The target was the YTH domain of human YTH domain-containing family protein 2, which recognizes N6-methyladenosine in RNA.

Target sequence: GRVFIIKSYSEDDIHRSIKYNIWCSTEHGNKRLDAAYRSMNGKGPVYLLFSVNGSGHFCGVAEMKSAVDYNTCAGVWSQDKWKGRFDVRWIFVKDVPNSQLRHIRLENNENKPVTNSRDTQEVPLEKAKQVLKII

Starting antibody Fv: VH: QVQLVQSGAEVKKPGASVKVSCKASGYDFTDHSMHWVRQAPGQGLEWIGYIGTLFGRAYYNQKFKNRVTMTRDTSTSTAYMELSRLRSEDTAVYYCARALQVSPLLVKAFDIWGQGTTLTVSS VL: DIQMTQSPSSLSASVGDRVTITCKASQSVIYNDIDRLNWYQQKPGKAPKLLIYAASSLESGVPSRFSGSGSGTDFTLTISPVQAEDFATYYCQQMYGGRSTFGAGTKLELK

Modelled complex:
Amino acid sequence: GRVFIIKSYSEDDIHRSIKYNIWCSTEHGNKRLDAAYRSMNGKGPVYLLFSVNGSGHFCGVAEMKSAVDYNTCAGVWSQDKWKGRFDVRWIFVKDVPNSQLRHIRLENNENKPVTNSRDTQEVPLEKAKQVLKII
Amino acid sequence: QVQLVQSGAEVKKPGASVKVSCKASGYDFTDHSMHWVRQAPGQGLEWIGYIGTLFGRAYYNQKFKNRVTMTRDTSTSTAYMELSRLRSEDTAVYYCARALQVSPLLVKAFDIWGQGTTLTVSS
Amino acid sequence: DIQMTQSPSSLSASVGDRVTITCKASQSVIYNDIDRLNWYQQKPGKAPKLLIYAASSLESGVPSRFSGSGSGTDFTLTISPVQAEDFATYYCQQMYGGRSTFGAGTKLELK
Repeated sequence: GRVFIIKSYSEDDIHRSIKYNIWCSTEHGNKRLDAAYRSMNGKGPVYLLFSVNGSGHFCGVAEMKSAVDYNTCAGVWSQDKWKGRFDVRWIFVKDVPNSQLRHIRLENNENKPVTNSRDTQEVPLEKAKQVLKII
Repeated sequence: QVQLVQSGAEVKKPGASVKVSCKASGYDFTDHSMHWVRQAPGQGLEWIGYIGTLFGRAYYNQKFKNRVTMTRDTSTSTAYMELSRLRSEDTAVYYCARALQVSPLLVKAFDIWGQGTTLTVSS
Repeated sequence: DIQMTQSPSSLSASVGDRVTITCKASQSVIYNDIDRLNWYQQKPGKAPKLLIYAASSLESGVPSRFSGSGSGTDFTLTISPVQAEDFATYYCQQMYGGRSTFGAGTKLELK
């Protein structure tokens, strides 16, 4: 499967995603994840590794369960400008300090630590296996 | 009805600790983080930090990092803030406040506040 | 940390006046195209009350005489016309990244 880093604005975003089994990225992020999901064509999972910006931790793993619905706003309670949301299934919620992951570097991101990723950074498969083993 | 009810006023001596409680009702406690803000007499609002009620992880204003501990008990829908090694300048009203989440990417603001807990630190 | 500079520290006004209060952030408070800037009103002995969120969105139940404007680093709260119940202290707040700082406050007093 394919694996992406998700950088959340706050812990509240993670909680609502867990409760409602949805996520929404920026317009650019949604396009990237949608393309990845569609490229798998049902033949493998797309996993999302969540971290809250500025937290110093990763906080869990979810599977992307649908393509992006570009006609729906981020949430039913919002007047947000950006649109697009997709279904997720949370696999587990676990608090993992960046210090346990900082040694894993991404060749597709200038060999920077996985902990220095921006939202929707793809994690190469062998590095993803290392991250998931720790998480 | 959404409500935050805080523990009562405290009088403490320098060097002691205080633990303030904030009991939430009328909403799912784990849907929203809880923030703590203080206000010294005649002064403005000072943000102390917040705790995410799902994970129980706290994020502190650096000014308080080594003296403050925030916790929560999801079974009683109660958040706690403990401030140690008290000084006279810690005399203030301490508020808890809910950060209302509007969408996965938007934290709205502090829409519900507790009534405040007065702490007096004097020798 | 993002510093919030609020001015003036106090002002006097009569009922019916138009008043403006400004707030400047030391760096942009925009995240995902939303200004993470809120305004609160506080009366003596009471907890603050939310007026405006996301720079310009009026909270439910808040009279339309309150409005917010600005973007990025520079923000304004406007009260027009000032009513008797509006004499209070006003605070701006940034919530970039879920962390927060408040401006020092502006006390609006009856002239």

The site centered on a helix running from acidic Glu11, Asp12 and Asp13 to basic Arg16 and Lys19. Around it lay loops bearing Tyr9, Trp77 and Trp82, and a patch formed by Cys59, Val93 and Asp95. Numbering is sequential along each chain; binder residues are marked heavy or light, and all others are the target's. Every structure and outcome here was computed by a predictive model rather than measured, so real binding may differ.

Each variant was built on the baseline, the best design so far. The first combined heavy F55S and R57L in CDR-H2 and scored below the starting design. Heavy Phe55 had rested against Ile14, Cys59 and Val93, while heavy Arg57 had formed a salt bridge with Asp95. The variant could not be placed reliably, and either loss might have been responsible.

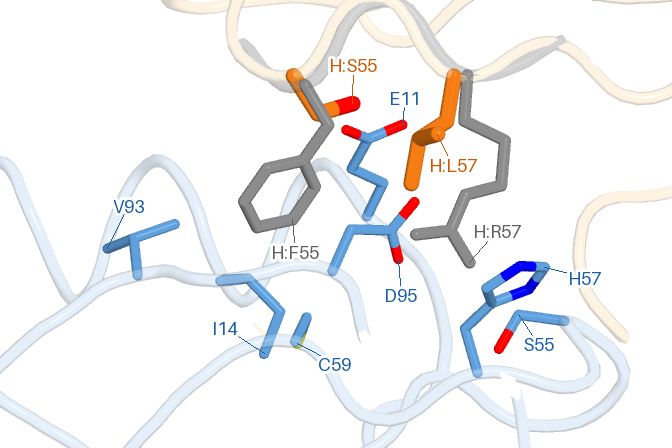
Heavy F55S and R57L are laid onto the earlier pose near Cys59, Val93 and Asp95, with old side chains gray, new ones orange and target residues blue. In every panel, a dashed line is a polar contact in that particular model; the text follows the consensus of the predictions, so the two can differ.

With heavy F55G and S103R, predicted affinity fell. Glycine removed the same aromatic ring, and arginine added bulk and charge where heavy Ser103 had only grazed Asp13, Arg16 and Ala74. No dependable pose emerged to distinguish their effects.

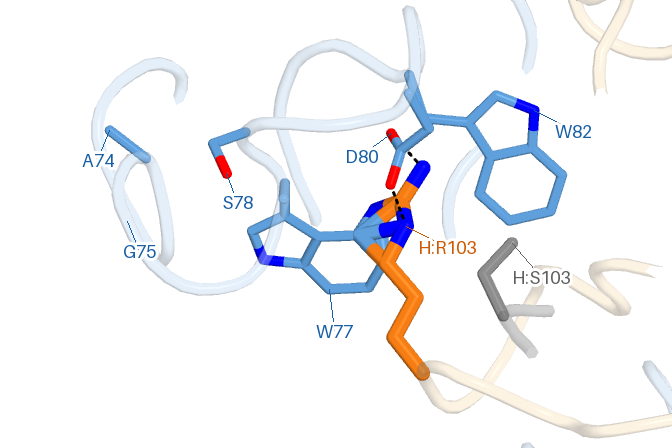
Heavy S103R is shown near Ala74, Trp77, Asp80 and Trp82.

Heavy L106G and K108Y, in CDR-H3, were expected to help, and both entered the baseline. Heavy position 106 stayed peripheral. Heavy Lys108 had lacked a steady partner, whereas the tyrosine lay against Ser10, Asp12 and Asp13 and hydrogen-bonded to Ser10 and Asp13. That may have outweighed the loss of heavy Leu105's backbone bond to Asp13, although neither edit was tested alone.

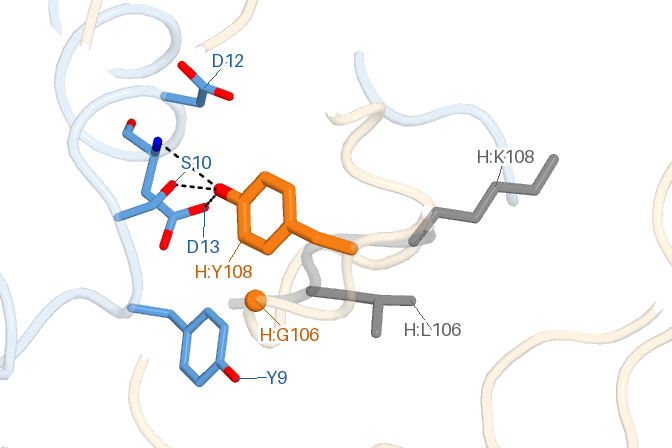
Heavy K108Y and L106G appear by Tyr9, Ser10, Asp12 and Asp13, with the old binder laid onto the new pose.

Pairing heavy F55Y with Q101K gave a poorer predicted binder. Heavy Gln101 had hydrogen-bonded to Asp13, Arg16 and Trp77; lysine cannot both donate and accept such bonds as an amide does. Tyrosine added a hydroxyl to the ring beside Cys59 and Val93. Either change could have mattered, but the pose was uncertain.

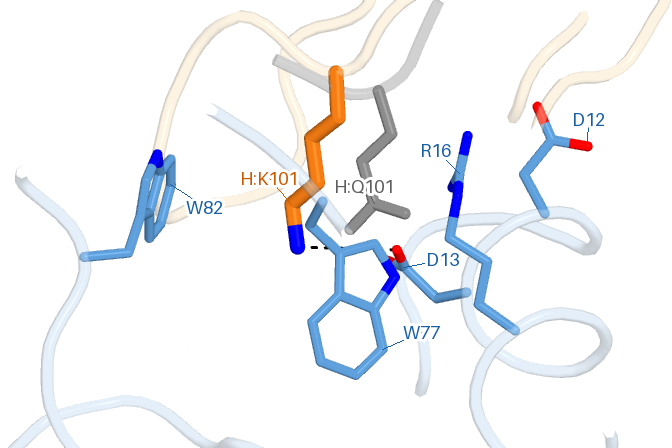
Heavy Q101K is shown among Asp13, Arg16 and Trp77.

Heavy Y59T with light Y96M left predicted affinity about the same, and neither was kept. Heavy Tyr59 had only brushed Glu11 and Ser55, and threonine made no lasting contact. Light Met96 gained a backbone hydrogen bond to Tyr9 without evident net benefit.

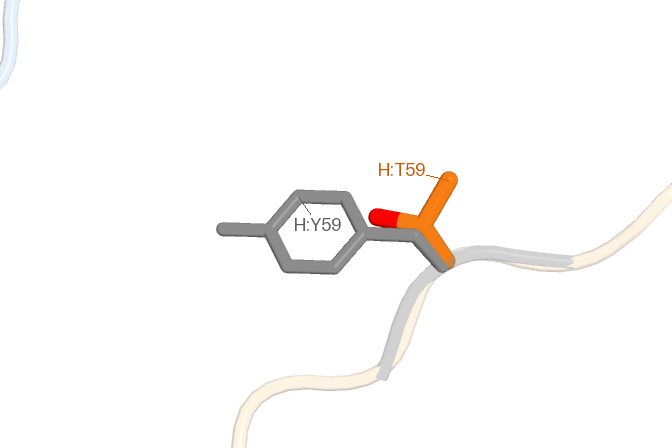
Heavy Y59T is shown with the old binder laid onto the new pose and no target residue close enough to draw.

The variant carrying heavy Y108N and light G98F scored above the baseline and replaced it. Asparagine gave up the tyrosine's hydrogen bonds, while light Phe98 packed against Tyr9 and Ser10, which glycine had scarcely reached. Heavy Leu54 also gained contact with Cys59. Perhaps the new ring compensated for the departed one, but the edits' contributions could not be separated.

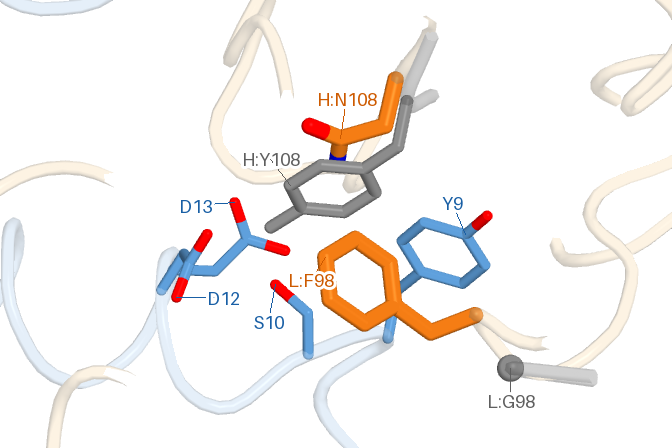
Heavy Y108N and light G98F appear beside Tyr9, Ser10, Asp12 and Asp13.

Heavy L105N and light S57R were expected to hurt. Heavy Leu105 had leaned on Ser25 and Thr26, whereas asparagine made only glancing contacts, possibly leaving a polar group poorly satisfied. Light Ser57 had been just within reach of Lys81, and the like-charged arginine found no steady partner.

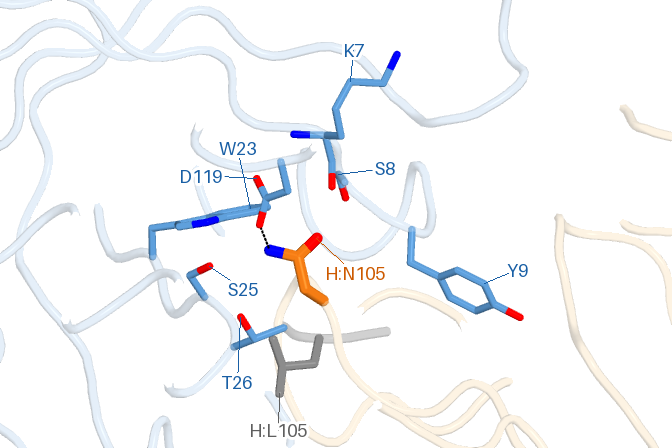
Heavy L105N is shown near Tyr9, Trp23, Ser25 and Thr26.

Heavy S33R alone made predicted affinity fall sharply. The serine, in CDR-H1, had hydrogen-bonded to Asp12 through both backbone and side chain, and without it the complex had no reliable pose. Although arginine complements aspartate in charge, it was probably too long for such a close fit.

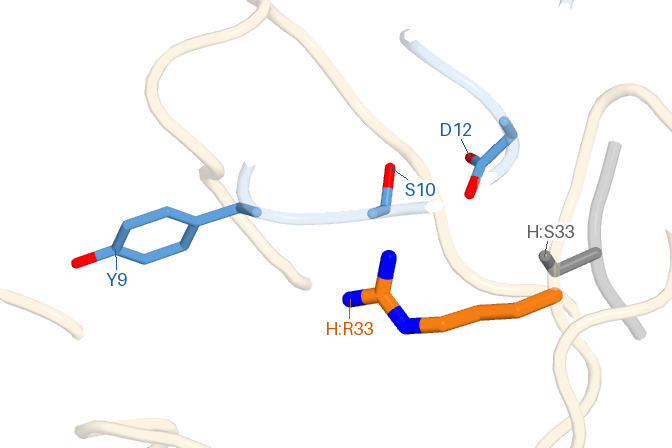
Heavy S33R appears with Tyr9, Ser10 and Asp12.

Heavy G52S plus N108L scored far below the baseline. Heavy Ser52 gained a hydrogen bond to Glu11 and heavy Leu108 met Tyr9, where both predecessors had made little contact. However, heavy Thr53 and heavy Leu54 lost their backbone bonds to Glu11, and the threonine also lost its bond to Asp12. The local gains apparently came at the neighbors' expense.

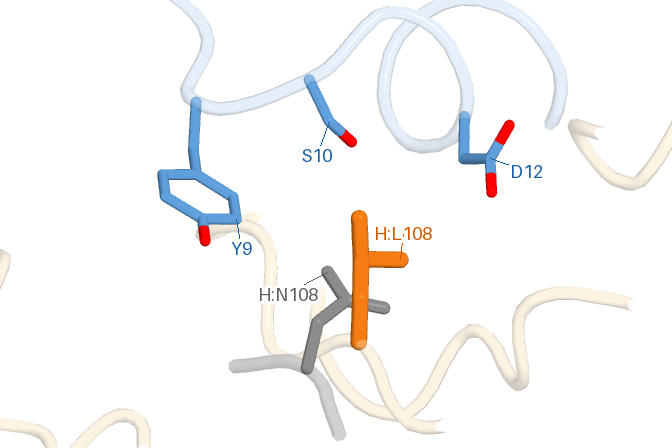
Heavy N108L is shown beside Tyr9, Ser10 and Asp12.

The single edit heavy R57S produced a much poorer predicted binder. The salt bridge to Asp95 disappeared, and the short, neutral serine merely skimmed Glu11. The same CDR-H2 bonds to Glu11 and Asp12 were lost again, suggesting that the arginine helped position the whole loop.

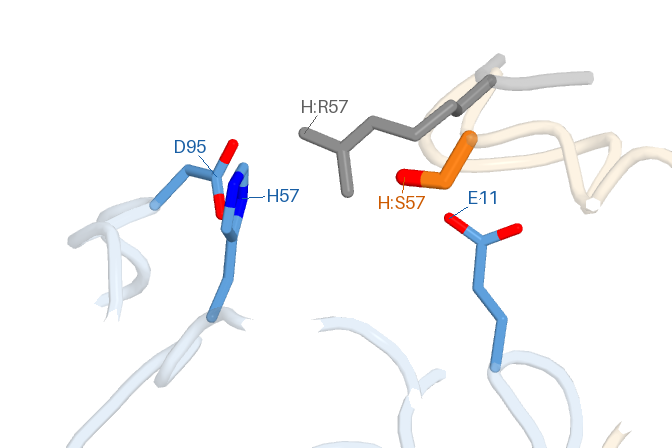
Heavy R57S appears with Glu11, His57 and Asp95.

After heavy H32S and light Y31M, predicted affinity fell. Heavy His32 had hydrogen-bonded to Arg16, which serine hardly reached, while methionine preserved the tyrosine's packing against Tyr9 and Asn53. CDR-H2 also lost bonds to Glu11 and Asp12. A looser hold on the helix was a plausible cause, though neither edit was isolated.

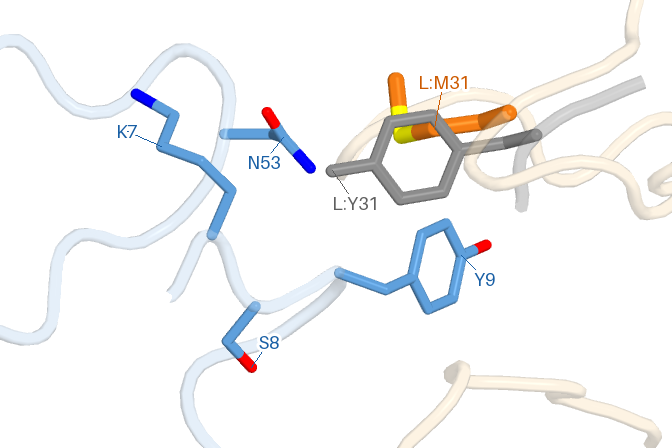
Light Y31M is shown near Lys7, Ser8, Tyr9 and Asn53.

Heavy F55D was expected to hurt greatly. The phenylalanine had covered Cys59, Val93 and Asp95, and the variant could not be positioned with confidence. Aspartate probably both removed nonpolar packing and brought a repelling charge toward Asp95.

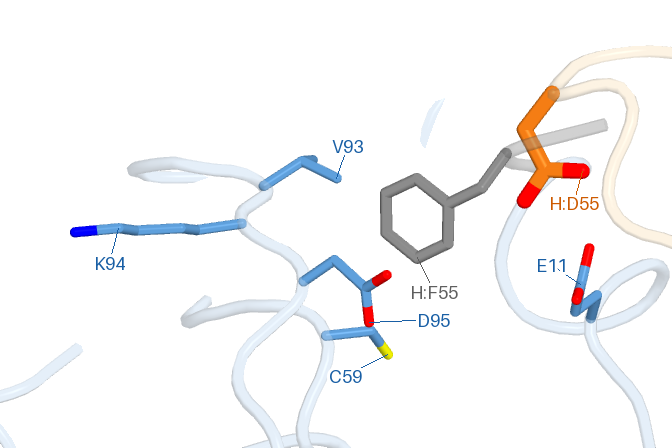
Heavy F55D is laid onto the earlier pose beside Cys59, Val93 and Asp95.

Together, heavy T53K and F55K scored far below the baseline. Heavy Lys53 still touched Asp12 and His15 but lacked the threonine's hydrogen bonds, and heavy Lys55 only grazed Val93 and Asp95. Positive charge near acidic residues seemed a poor substitute for close fit.

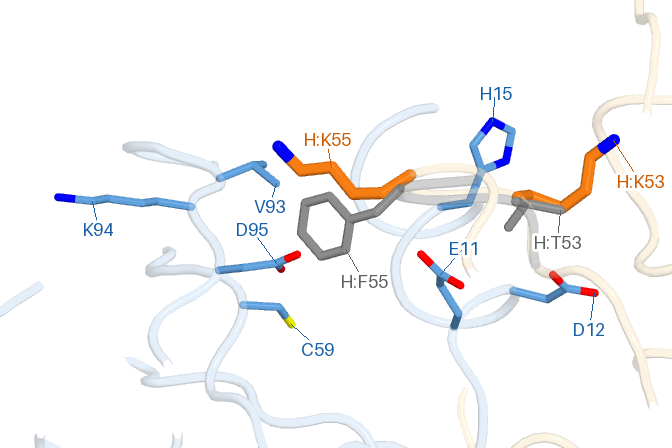
Heavy T53K and F55K appear with Asp12, His15, Val93 and Asp95.

With heavy P104L, predicted affinity rose, and the edit was carried forward. Proline had contacted Cys24, Ala74 and Trp77. Leucine left Trp77 but kept the others and reached Asp13, Arg16, Ile22 and Trp23. The longer, branched side chain probably filled this partly nonpolar recess more completely.

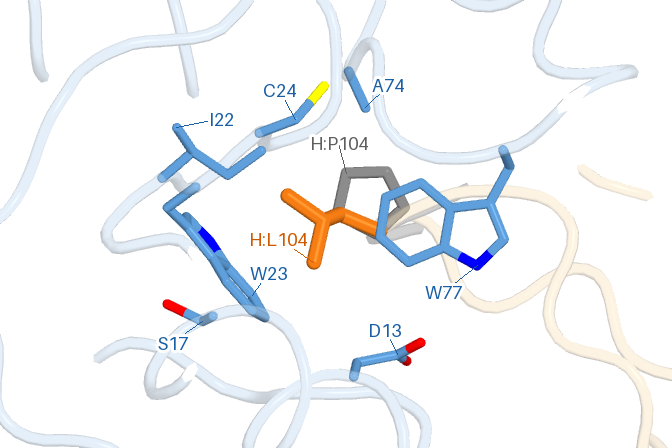
Heavy P104L is shown among Ile22, Trp23, Cys24 and Ala74.

Heavy T53R made a poorer predicted binder. Arginine retained the backbone bond to Glu11 and packing against Asp12, but lost the threonine's side-chain hydrogen bonds and its contact with His15. As with lysine earlier, a long basic side chain seemed unable to replace a compact one bearing a hydroxyl.

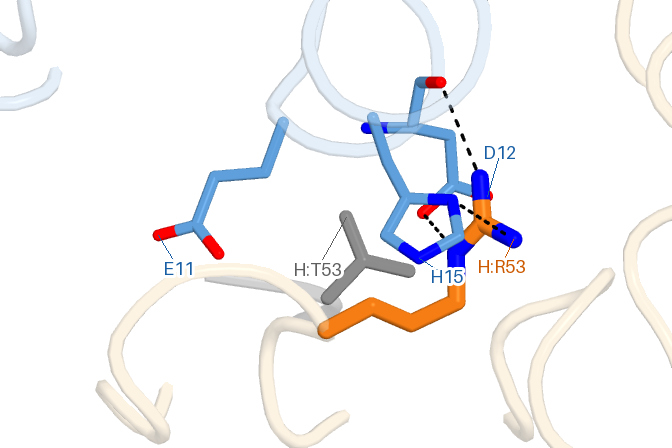
Heavy T53R appears beside Glu11, Asp12 and His15.

The heavy A99L variant scored below the baseline. Both side chains made only slight contact with Asp12, so direct contacts did not explain the result. The pose shifted, however, separating heavy Leu104 from Ile22 and heavy Gln101 from Arg16 as other contacts formed, which suggested an indirect cost of added bulk.

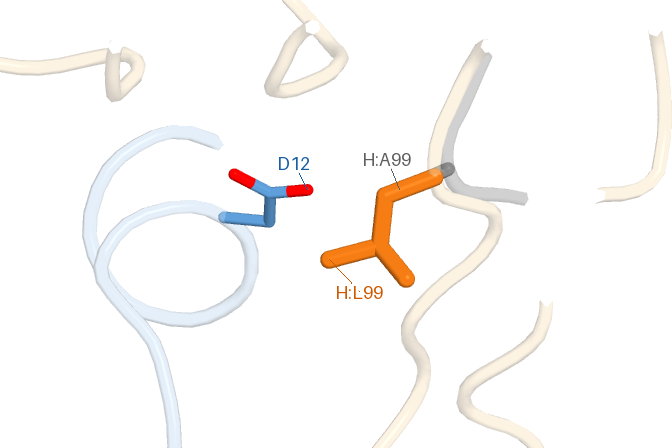
Heavy A99L is shown with Asp12.

Heavy F55Y with light F98S sent predicted affinity down steeply. Heavy Tyr55 lay against His15 instead of the patch around Cys59 and Val93, while light Ser98 retained little of the packing against Tyr9 and Ser10. Either loss could have contributed, and neither edit was kept.

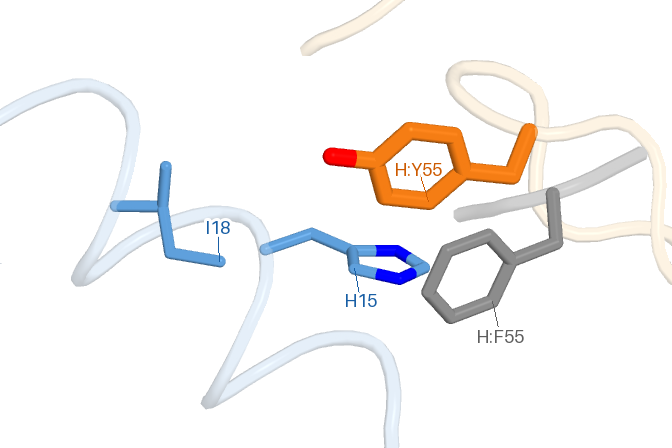
Heavy F55Y appears near His15 and Ile18, with the old binder laid onto the new pose.

The best design overall was the baseline established by heavy P104L. It differed from the start by heavy P104L, L106G and K108N and light G98F, and was a far better predicted binder, with a confidently modelled interface.

Final design: VH: QVQLVQSGAEVKKPGASVKVSCKASGYDFTDHSMHWVRQAPGQGLEWIGYIGTLFGRAYYNQKFKNRVTMTRDTSTSTAYMELSRLRSEDTAVYYCARALQVSLLGVNAFDIWGQGTTLTVSS VL: DIQMTQSPSSLSASVGDRVTITCKASQSVIYNDIDRLNWYQQKPGKAPKLLIYAASSLESGVPSRFSGSGSGTDFTLTISPVQAEDFATYYCQQMYGFRSTFGAGTKLELK

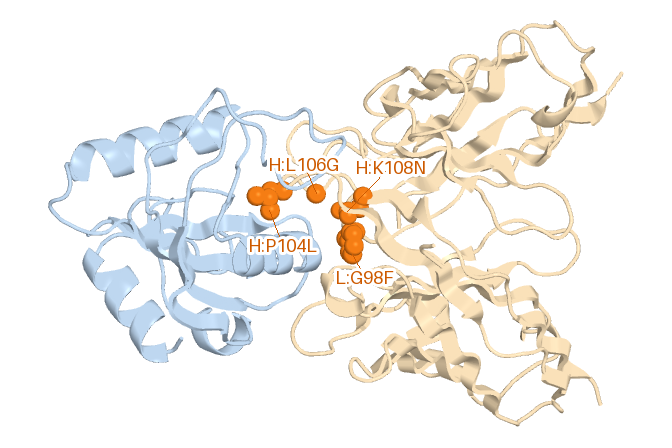
The final complex is shown with the target pale blue, the binder pale orange and side chains that differ from the start as orange spheres.

Against this target, the predictions favored compact hydrogen-bonding residues at the helix's acidic end, namely heavy Ser33 and heavy Thr53. They also favored heavy Phe55 over Cys59 and Val93, heavy Arg57 paired with Asp95, and nonpolar heavy Leu104 reaching Ile22 and Trp23. Support for aromatic light Phe98 against Tyr9, polar heavy His32 and heavy Gln101 along the helix, and nonpolar heavy Leu105 came only from paired edits. The predictions disfavored long basic side chains at heavy positions 33 and 53, small or polar replacements for heavy Phe55, extra bulk at heavy position 99, and changes that cost CDR-H2 its hydrogen bonds to Glu11 and Asp12.